Changing a nanobody against S-adenosylmethionine decarboxylase proenzyme, one trial at a time

The target is S-adenosylmethionine decarboxylase proenzyme from Actinomycetes, and the binder is a nanobody.

Target sequence, numbered straight along the chain: MSALAPIGEFHGRHVVAQLAGVEGALLDDVVYLEQALHMAAVEAGAKVRQVVSERFEPHGVTVVAILSESHATLHTYPEIGACYVDIFTCGDSADPENAVRVLLTALRPQTHESTTIERGMPSSADDQPQGAAR

Starting nanobody, numbered the same way: DVQLQESGGGSVQAGGSLTLSCTASGLIISRYAVGWYRQAPGKERELIATIFRRDVTLYKDSVQGRFIITRDNTGDNTKSTVTLQMNRLKPEDTAVYYCNTYNPSTGEETWGQGTRVTVSS

This is the structural model for those sequences.
Amino acid sequence: MSALAPIGEFHGRHVVAQLAGVEGALLDDVVYLEQALHMAAVEAGAKVRQVVSERFEPHGVTVVAILSESHATLHTYPEIGACYVDIFTCGDSADPENAVRVLLTALRPQTHESTTIERGMPSSADDQPQGAAR
Amino acid sequence: DVQLQESGGGSVQAGGSLTLSCTASGLIISRYAVGWYRQAPGKERELIATIFRRDVTLYKDSVQGRFIITRDNTGDNTKSTVTLQMNRLKPEDTAVYYCNTYNPSTGEETWGQGTRVTVSS
């Protein structure tokens, strides 16, 4: 993720997380979840373009934030106190782990797990796959 | 029509305190994320404190522990007010302070006119 190879190089960090032991009332509160995800994206250093949400019967909410060149989402399961989160940000100045910290503050789960995935093609390399090397 | 009005700015000596207020008309402020921004001369506007639904608060590191954002929403028949209590003020806190509301569901954003804070050494 270096400015040395800006053409043809696209890099991002993708955090996936699952929150457990969340109070169910928070997980059905659409307005709260929209605000929490929006602030999470802002704190990650992302520019938020649009937030959309859907409430499901009998329970649960999905929120999607469209960011410049990326996205953030959450999905809630109030019946089991769970929230699944994915935050994808592009560029060197964005840090999706800051988004997770906001969501931990807002949702106060008893436990959580997260994994960060680095994404991007090799710098300035051609985009053809190499042979079946291991 | 939504209107935001800041008040409480002024001049204070370093180490002093000020309380800023943001009063909204035309909306129920507790349904919005409310932020305080500041803009020092020659600098870009920066978000320093936020309060949103269920009174969740977020602070920029430079003000954490010194500034306190709170919301007083008496819902019935009075305007909602968001305050920023600023303690242990430093000359670096000198700026114009702006209140902002944002509704993620609609993308609606409203700014106040700003209130000047000057901290002298």

The structures and the outcomes below are all computed; no laboratory measurement of binding stands behind any of them.

What happens if the starting nanobody takes Y32M in its first binding loop (CDR1) and S105Y in its third (CDR3)? Binder Tyr32 only grazes target Gln35, while binder Ser105 hydrogen-bonds to target Glu34. The pair is predicted to be strongly deleterious, so the starting design remains the best design so far. Met32 grazes Gln35 just as Tyr32 did, but Tyr105 loses the bond to Glu34 and only brushes target Val31. A likely reason is that lost polar contact with an acidic residue, though the two changes are not tested apart.

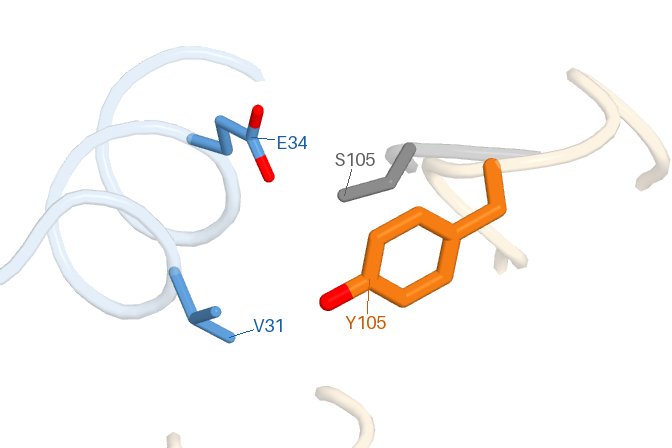
S105Y, with the old side chain in gray, the new one in orange and target residues Val31 and Glu34 in blue. Each close-up shows one of several predicted models, with close polar atoms joined by dashes; the text follows the consensus of the predictions, so the two can differ.

Can two nonpolar side chains in the second loop (CDR2) be usefully enlarged? The changes are V56I and L58F. Binder Val56 rests against target Tyr32, and binder Leu58 against target Met39 and Val102. Together they are expected to make a stronger binder, and both are carried forward into a new best design so far. Ile56 keeps Tyr32 and adds target Thr105 and Arg108; Phe58 gives up Met39 but covers Glu43, Arg101, Val102 and Thr105. The larger side chains probably bury more nonpolar surface.

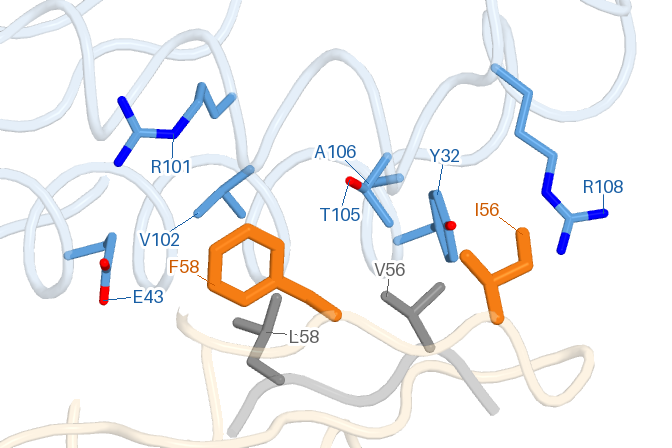
L58F and V56I beside target residues Tyr32, Glu43, Arg101, Val102, Thr105, Ala106 and Arg108.

Does the new Ile56 need to be greasy? This trial makes I56T along with D55N, also in CDR2. Ile56 touches target Tyr32, Thr105 and Arg108, whereas binder Asp55 has no steady contact with the target. The pair is predicted to be neutral, and the best design so far is kept. Thr56 holds on to Thr105 alone, and Asn55 still touches nothing steadily. Binder Arg54 now reaches Tyr32, which may make up for some of the packing lost with the smaller Thr.

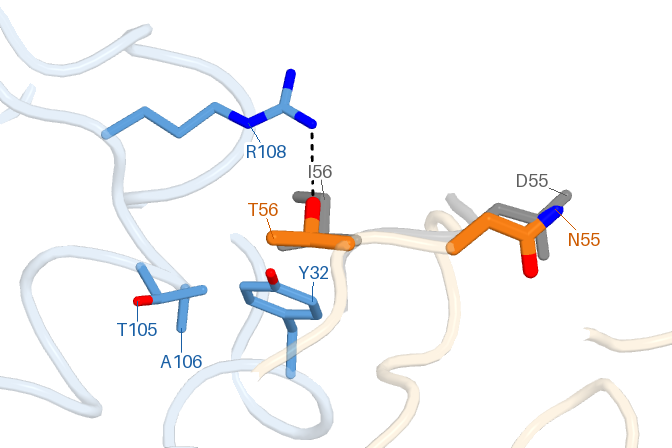
I56T and D55N, with target residues Tyr32, Thr105, Ala106 and Arg108.

How much can change at once across CDR2 and CDR3? Here the changes are F52L, F58Y, Y102G and E109V. Binder Phe52 lies against target Tyr32, Ala36, Met39 and Ala106, and Phe58 covers Glu43, Arg101, Val102 and Thr105. Binder Tyr102 touches His38 and Val51 and bonds to Gln35 through its backbone, while Glu109 hydrogen-bonds to His38. A large predicted loss follows, and nothing is carried forward. The model cannot place this variant with confidence, so there are no new contacts to read. Y102G does strip away a whole aromatic side chain, which may contribute, but no single change can be blamed.

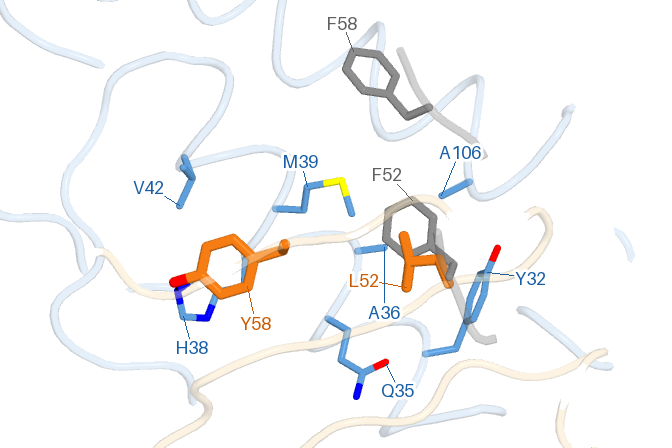
F52L and F58Y, with target residues Tyr32, Gln35, Ala36, His38, Met39, Val42 and Ala106.

What if only CDR2 is altered, with F52H and R54N? Phe52 has the contacts just described, and binder Arg54 forms a salt bridge with target Glu23 while lying against Leu26. This variant is expected to be a much weaker binder, and the best design so far stands. Again the predicted complex is too uncertain to give contacts. Both swaps are unfavorable on paper: His is more polar than Phe beside a largely nonpolar patch, and Asn cannot supply Arg's positive charge to Glu23.

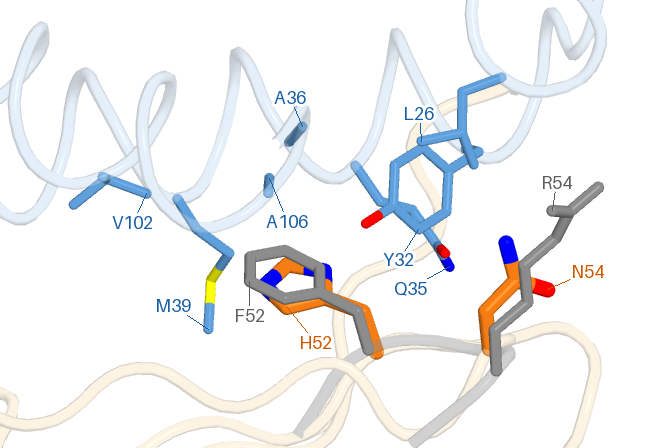
F52H and R54N, the variant laid onto the earlier design's pose, with target residues Leu26, Tyr32, Gln35, Ala36, Met39, Val102 and Ala106.

Can Phe58 shrink back to Leu if Tyr102 loses only its hydroxyl? The changes are F58L and Y102F. Phe58 spans target Glu43, Arg101, Val102 and Thr105; Tyr102 meets His38 and Val51 and makes its backbone bond to Gln35. The pair is predicted to hurt badly, and neither change is kept. Leu58 retains Val102 and Thr105 only. Phe102 still lies against His38 and Val51, but its backbone bond is gone, as is the salt bridge from Arg54 to Glu23. The smaller Leu covers less of the target, yet that alone may not account for so large a loss.

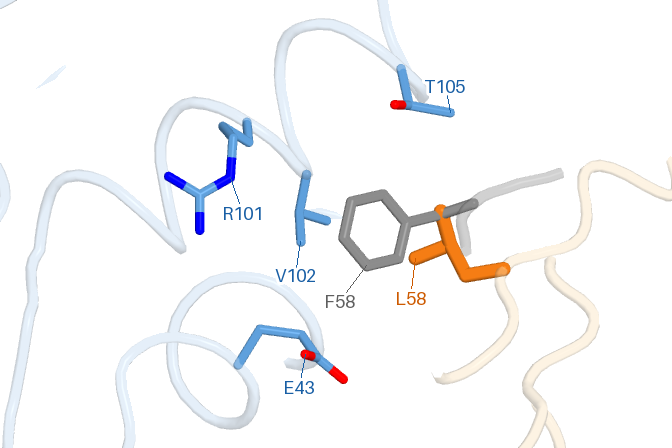
F58L, with target residues Glu43, Arg101, Val102 and Thr105.

Would longer polar side chains serve in CDR1 and CDR3? This trial tests A33N and Y102R. Binder Ala33 sits against target Gln35 and bonds to it through its backbone; Tyr102 keeps the role already described. Prediction puts the result far below the best design so far, which is unchanged. No dependable placement emerges, so the contacts cannot settle why. One plausible factor is that Arg102 brings a charge to a spot where an aromatic ring had rested on nonpolar Val51.

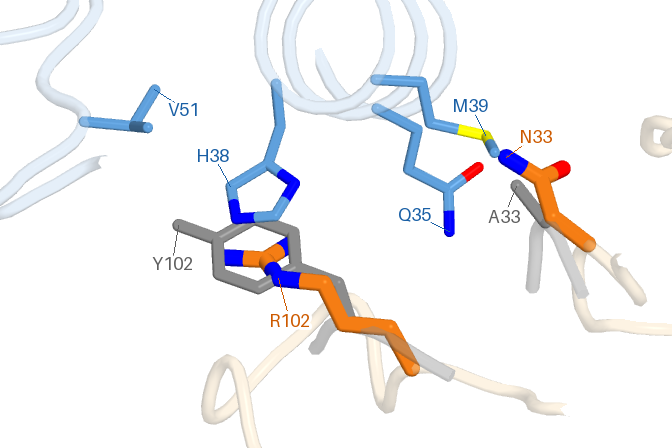
Y102R and A33N, with target residues Gln35, His38, Met39 and Val51.

Do two arginines matter if one of them hardly touches the target? The changes are R31L in CDR1 and R53I in CDR2. Binder Arg31 grazes target Gln35, while Arg53 forms a salt bridge with Asp29 and lies against Tyr32. The variant is expected to be a much weaker binder, and both arginines stay. Neither Leu31 nor Ile53 finds a steady contact, and the nanobody settles in a different pose. Since Ile carries no charge, losing the partner for Asp29 is a likely cause, though R31L may share in it.

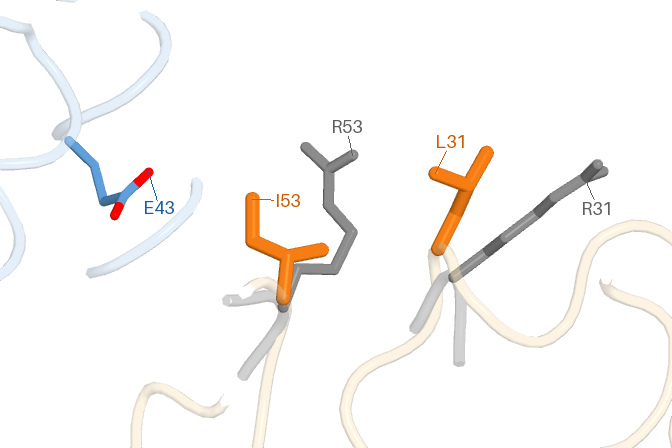
R53I and R31L, the old binder laid onto the new pose, with target residue Glu43.

What if four CDR2 positions change together, as F52M, R54Y, I56T and F58L? The old residues include two aromatics over the nonpolar patch, Arg54 paired with target Glu23, and Ile56 against Tyr32, Thr105 and Arg108. The predicted effect is neutral, and the best design so far is retained. Met52 touches Gln35 and Met39, Thr56 hydrogen-bonds to Tyr32, and Leu58 keeps Val102 and Thr105. Tyr54 reaches Leu26, Asp29 and Tyr32, with a hydrogen bond to Asp29. Tyr's mix of ring and hydroxyl may offset packing lost elsewhere.

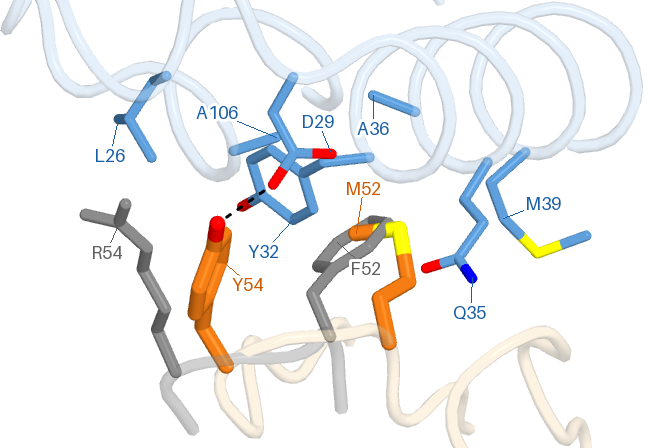
F52M and R54Y, with target residues Leu26, Asp29, Tyr32, Gln35, Ala36, Met39 and Ala106.

Does it matter which positive residue faces Asp29, and which negative one faces His38? The changes are R53K and E109D, each keeping its charge. Arg53 pairs with target Asp29 and rests on Tyr32; binder Glu109 hydrogen-bonds to His38. This pair is predicted to be beneficial and becomes the best design so far, with Lys53 and Asp109 both carried forward. Lys53 keeps both of Arg53's contacts, while the shorter Asp109 just skims His38. The contacts show what is preserved but do not explain the gain.

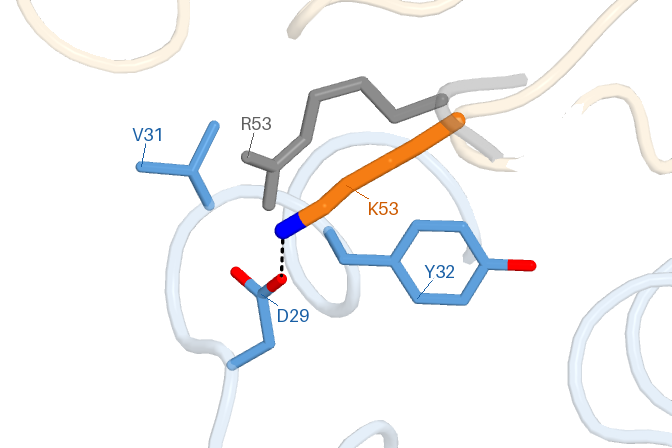
R53K, with target residues Asp29, Val31 and Tyr32.

Can the design take K53R, a reversal, together with R31L, F52M and P104L? Lys53 holds Asp29 and Tyr32, Arg31 grazes Gln35, and Phe52 now also reaches target Val102. Binder Pro104, in CDR3, sits against Glu34 and Gln35. A large predicted loss results, and the best design so far is unchanged. Arg53 and Leu104 actually gain contacts, but Met52 no longer touches Met39, Val102 or Ala106, and Ala33 drops its backbone bond to Gln35. The smaller nonpolar footprint at 52 may contribute, but Met52 has also appeared in a neutral combination, so the cause stays open.

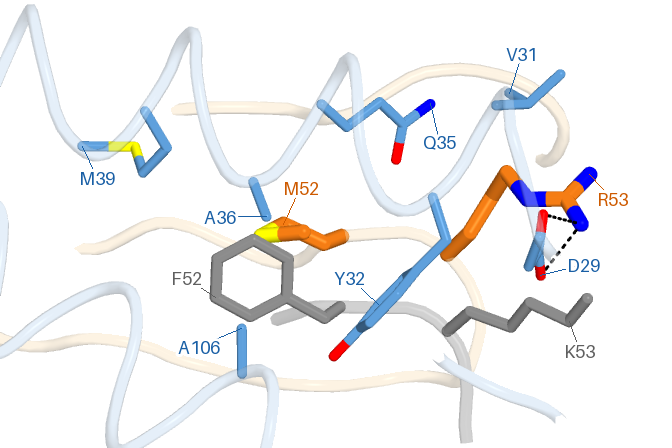
F52M and K53R, with target residues Asp29, Val31, Tyr32, Gln35, Ala36, Met39 and Ala106.

What do two asparagines do, one in CDR1 and one in CDR3? The changes are Y32N and G107N. Binder Tyr32 now lies against target Val31 and Gln35; Gly107 has no steady contact. Together they are expected to be neutral, so they are not carried forward. Asn32 gives up Val31 but hydrogen-bonds to Gln35. The side chain of Asn107 touches Gln50 and bonds to the backbone of Val51. New polar contacts seem to balance the loss of an aromatic ring.

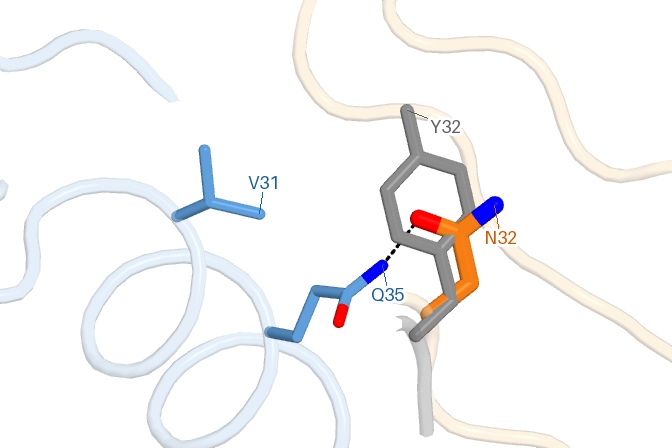
Y32N, with target residues Val31 and Gln35.

Does Asn32 fare differently beside K53R, N103D and D109E? Lys53 holds Asp29, Asp109 skims His38, and binder Asn103 touches nothing steadily. The foursome is predicted to be strongly deleterious, and the best design so far remains. Arg53 keeps its salt bridge and Glu109 regains a hydrogen bond to His38, yet Ala33 loses its backbone bond to Gln35. Two of these changes undo the pair that brought the last gain, which fits the loss, but the contacts do not show which change matters most.

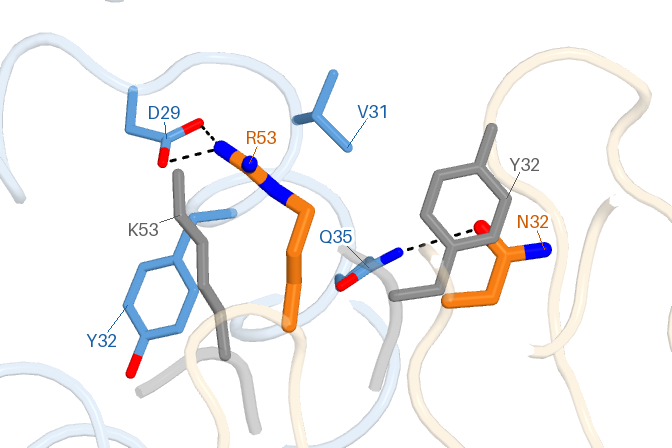
K53R and Y32N, with target residues Asp29, Val31, Tyr32 and Gln35.

Can the outer parts of the site become greasier while a lysine enters the middle? The changes are R31F, T50K, R54L and I56L. Binder Thr50 rests on target Met39, Arg54 pairs with Glu23, Ile56 touches Thr105 and Arg108, and Arg31 grazes Gln35. The combination is expected to hurt badly, and none of it is kept. The model offers no trustworthy arrangement to inspect. Leu54 cannot replace Arg's charge opposite Glu23, a possible factor among four.

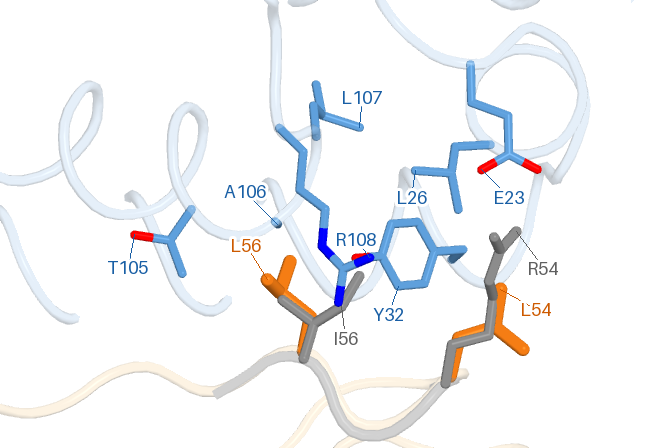
I56L and R54L, the variant laid onto the earlier design's pose, with target residues Glu23, Leu26, Tyr32, Thr105, Ala106, Leu107 and Arg108.

Would a still larger aromatic at 102 help? Y102W comes with R31Y, K53R and R54P. Tyr102 touches His38 and Val51, and Arg54 holds Glu23 and Leu26. The prediction is a much weaker binder, leaving the best design so far in place. Trp102 does add Glu34 and Gln35 to its contacts and keeps the backbone bond, and Arg53 keeps Asp29. Pro54, however, touches nothing steadily. Losing Arg54's charge and reach is a plausible reason, though the other changes cannot be cleared.

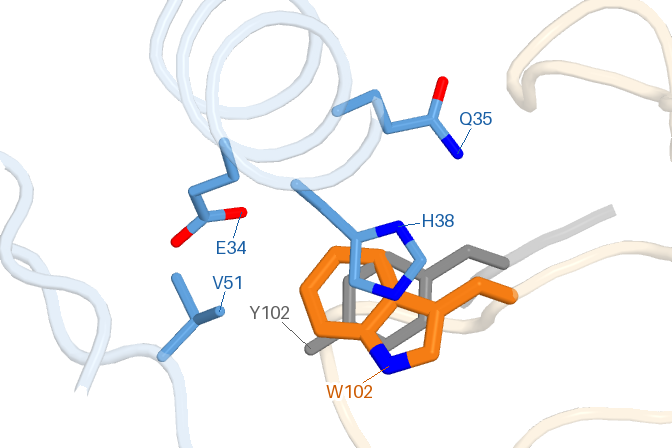
Y102W, with target residues Glu34, Gln35, His38 and Val51.

What if the two asparagines, Y32N and G107N, return with R54Y and Y102F? Tyr32 lies against Val31 and Gln35, Gly107 is idle, Arg54 pairs with Glu23, and Tyr102 covers His38 and Val51. This set is predicted to be beneficial, and all four changes are carried forward. The asparagines make the same contacts as before. Phe102 keeps all of Tyr102's, including the backbone bond, while Tyr54 trades Glu23 for Tyr32 and a hydrogen bond to Asp29, still touching Leu26. Because the asparagines were neutral as a pair, the gain probably depends on R54Y, Y102F or both.

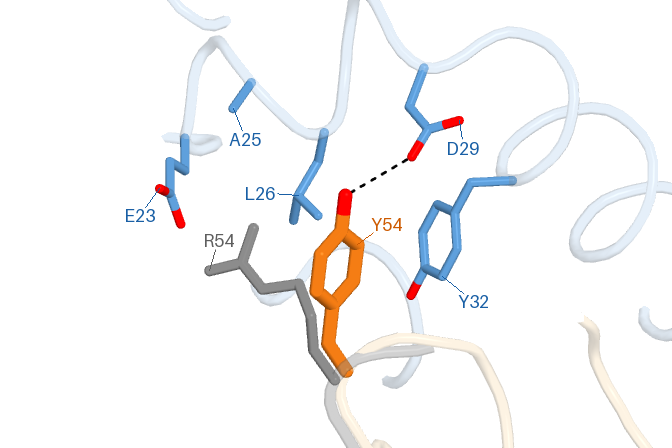
R54Y, with target residues Glu23, Ala25, Leu26, Asp29 and Tyr32.

That last variant is the overall best, and it is predicted to be a far stronger binder than the starting nanobody. It carries Y32N, R53K, R54Y, V56I, L58F, Y102F, G107N and E109D.

Final nanobody: DVQLQESGGGSVQAGGSLTLSCTASGLIISRNAVGWYRQAPGKERELIATIFKYDITFYKDSVQGRFIITRDNTGDNTKSTVTLQMNRLKPEDTAVYYCNTFNPSTNEDTWGQGTRVTVSS

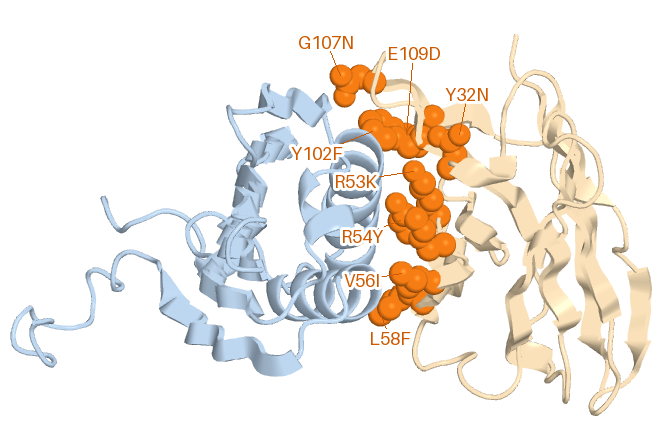
The whole final complex, target in pale blue and binder in pale orange, with the side chains that differ from the start as orange spheres.

What, then, does this target want from a binder? The predictions favor a nonpolar core in CDR2. Phe52 lies over target Ala36, Met39, Val102 and Ala106, and Phe58 over Val102 and Thr105. Smaller residues at either position turn up in neutral as well as losing combinations, so the aromatics are a preference rather than a proven need. At 56, Ile is a good choice, though Thr appears tolerable.

Beside that core, position 53 needs a positive charge for target Asp29. Lys is the safer pick, since every return to Arg sits in a losing combination, always with other changes. Position 54 does well with Tyr, which meets Leu26, Tyr32 and Asp29; Asn, Leu and Pro appear only in losing sets.

In CDR3, position 102 favors Phe or Tyr against His38 and Val51. Gly and Arg look risky, and extra size from Trp shows no benefit. Asn32 and Asn107 offer polar contacts to Gln35 and to the backbone of Val51. It also seems prudent to keep Ala33 small, Ser105 near Glu34, and Arg31 as it is, although each was changed only in company, so their separate effects remain unknown.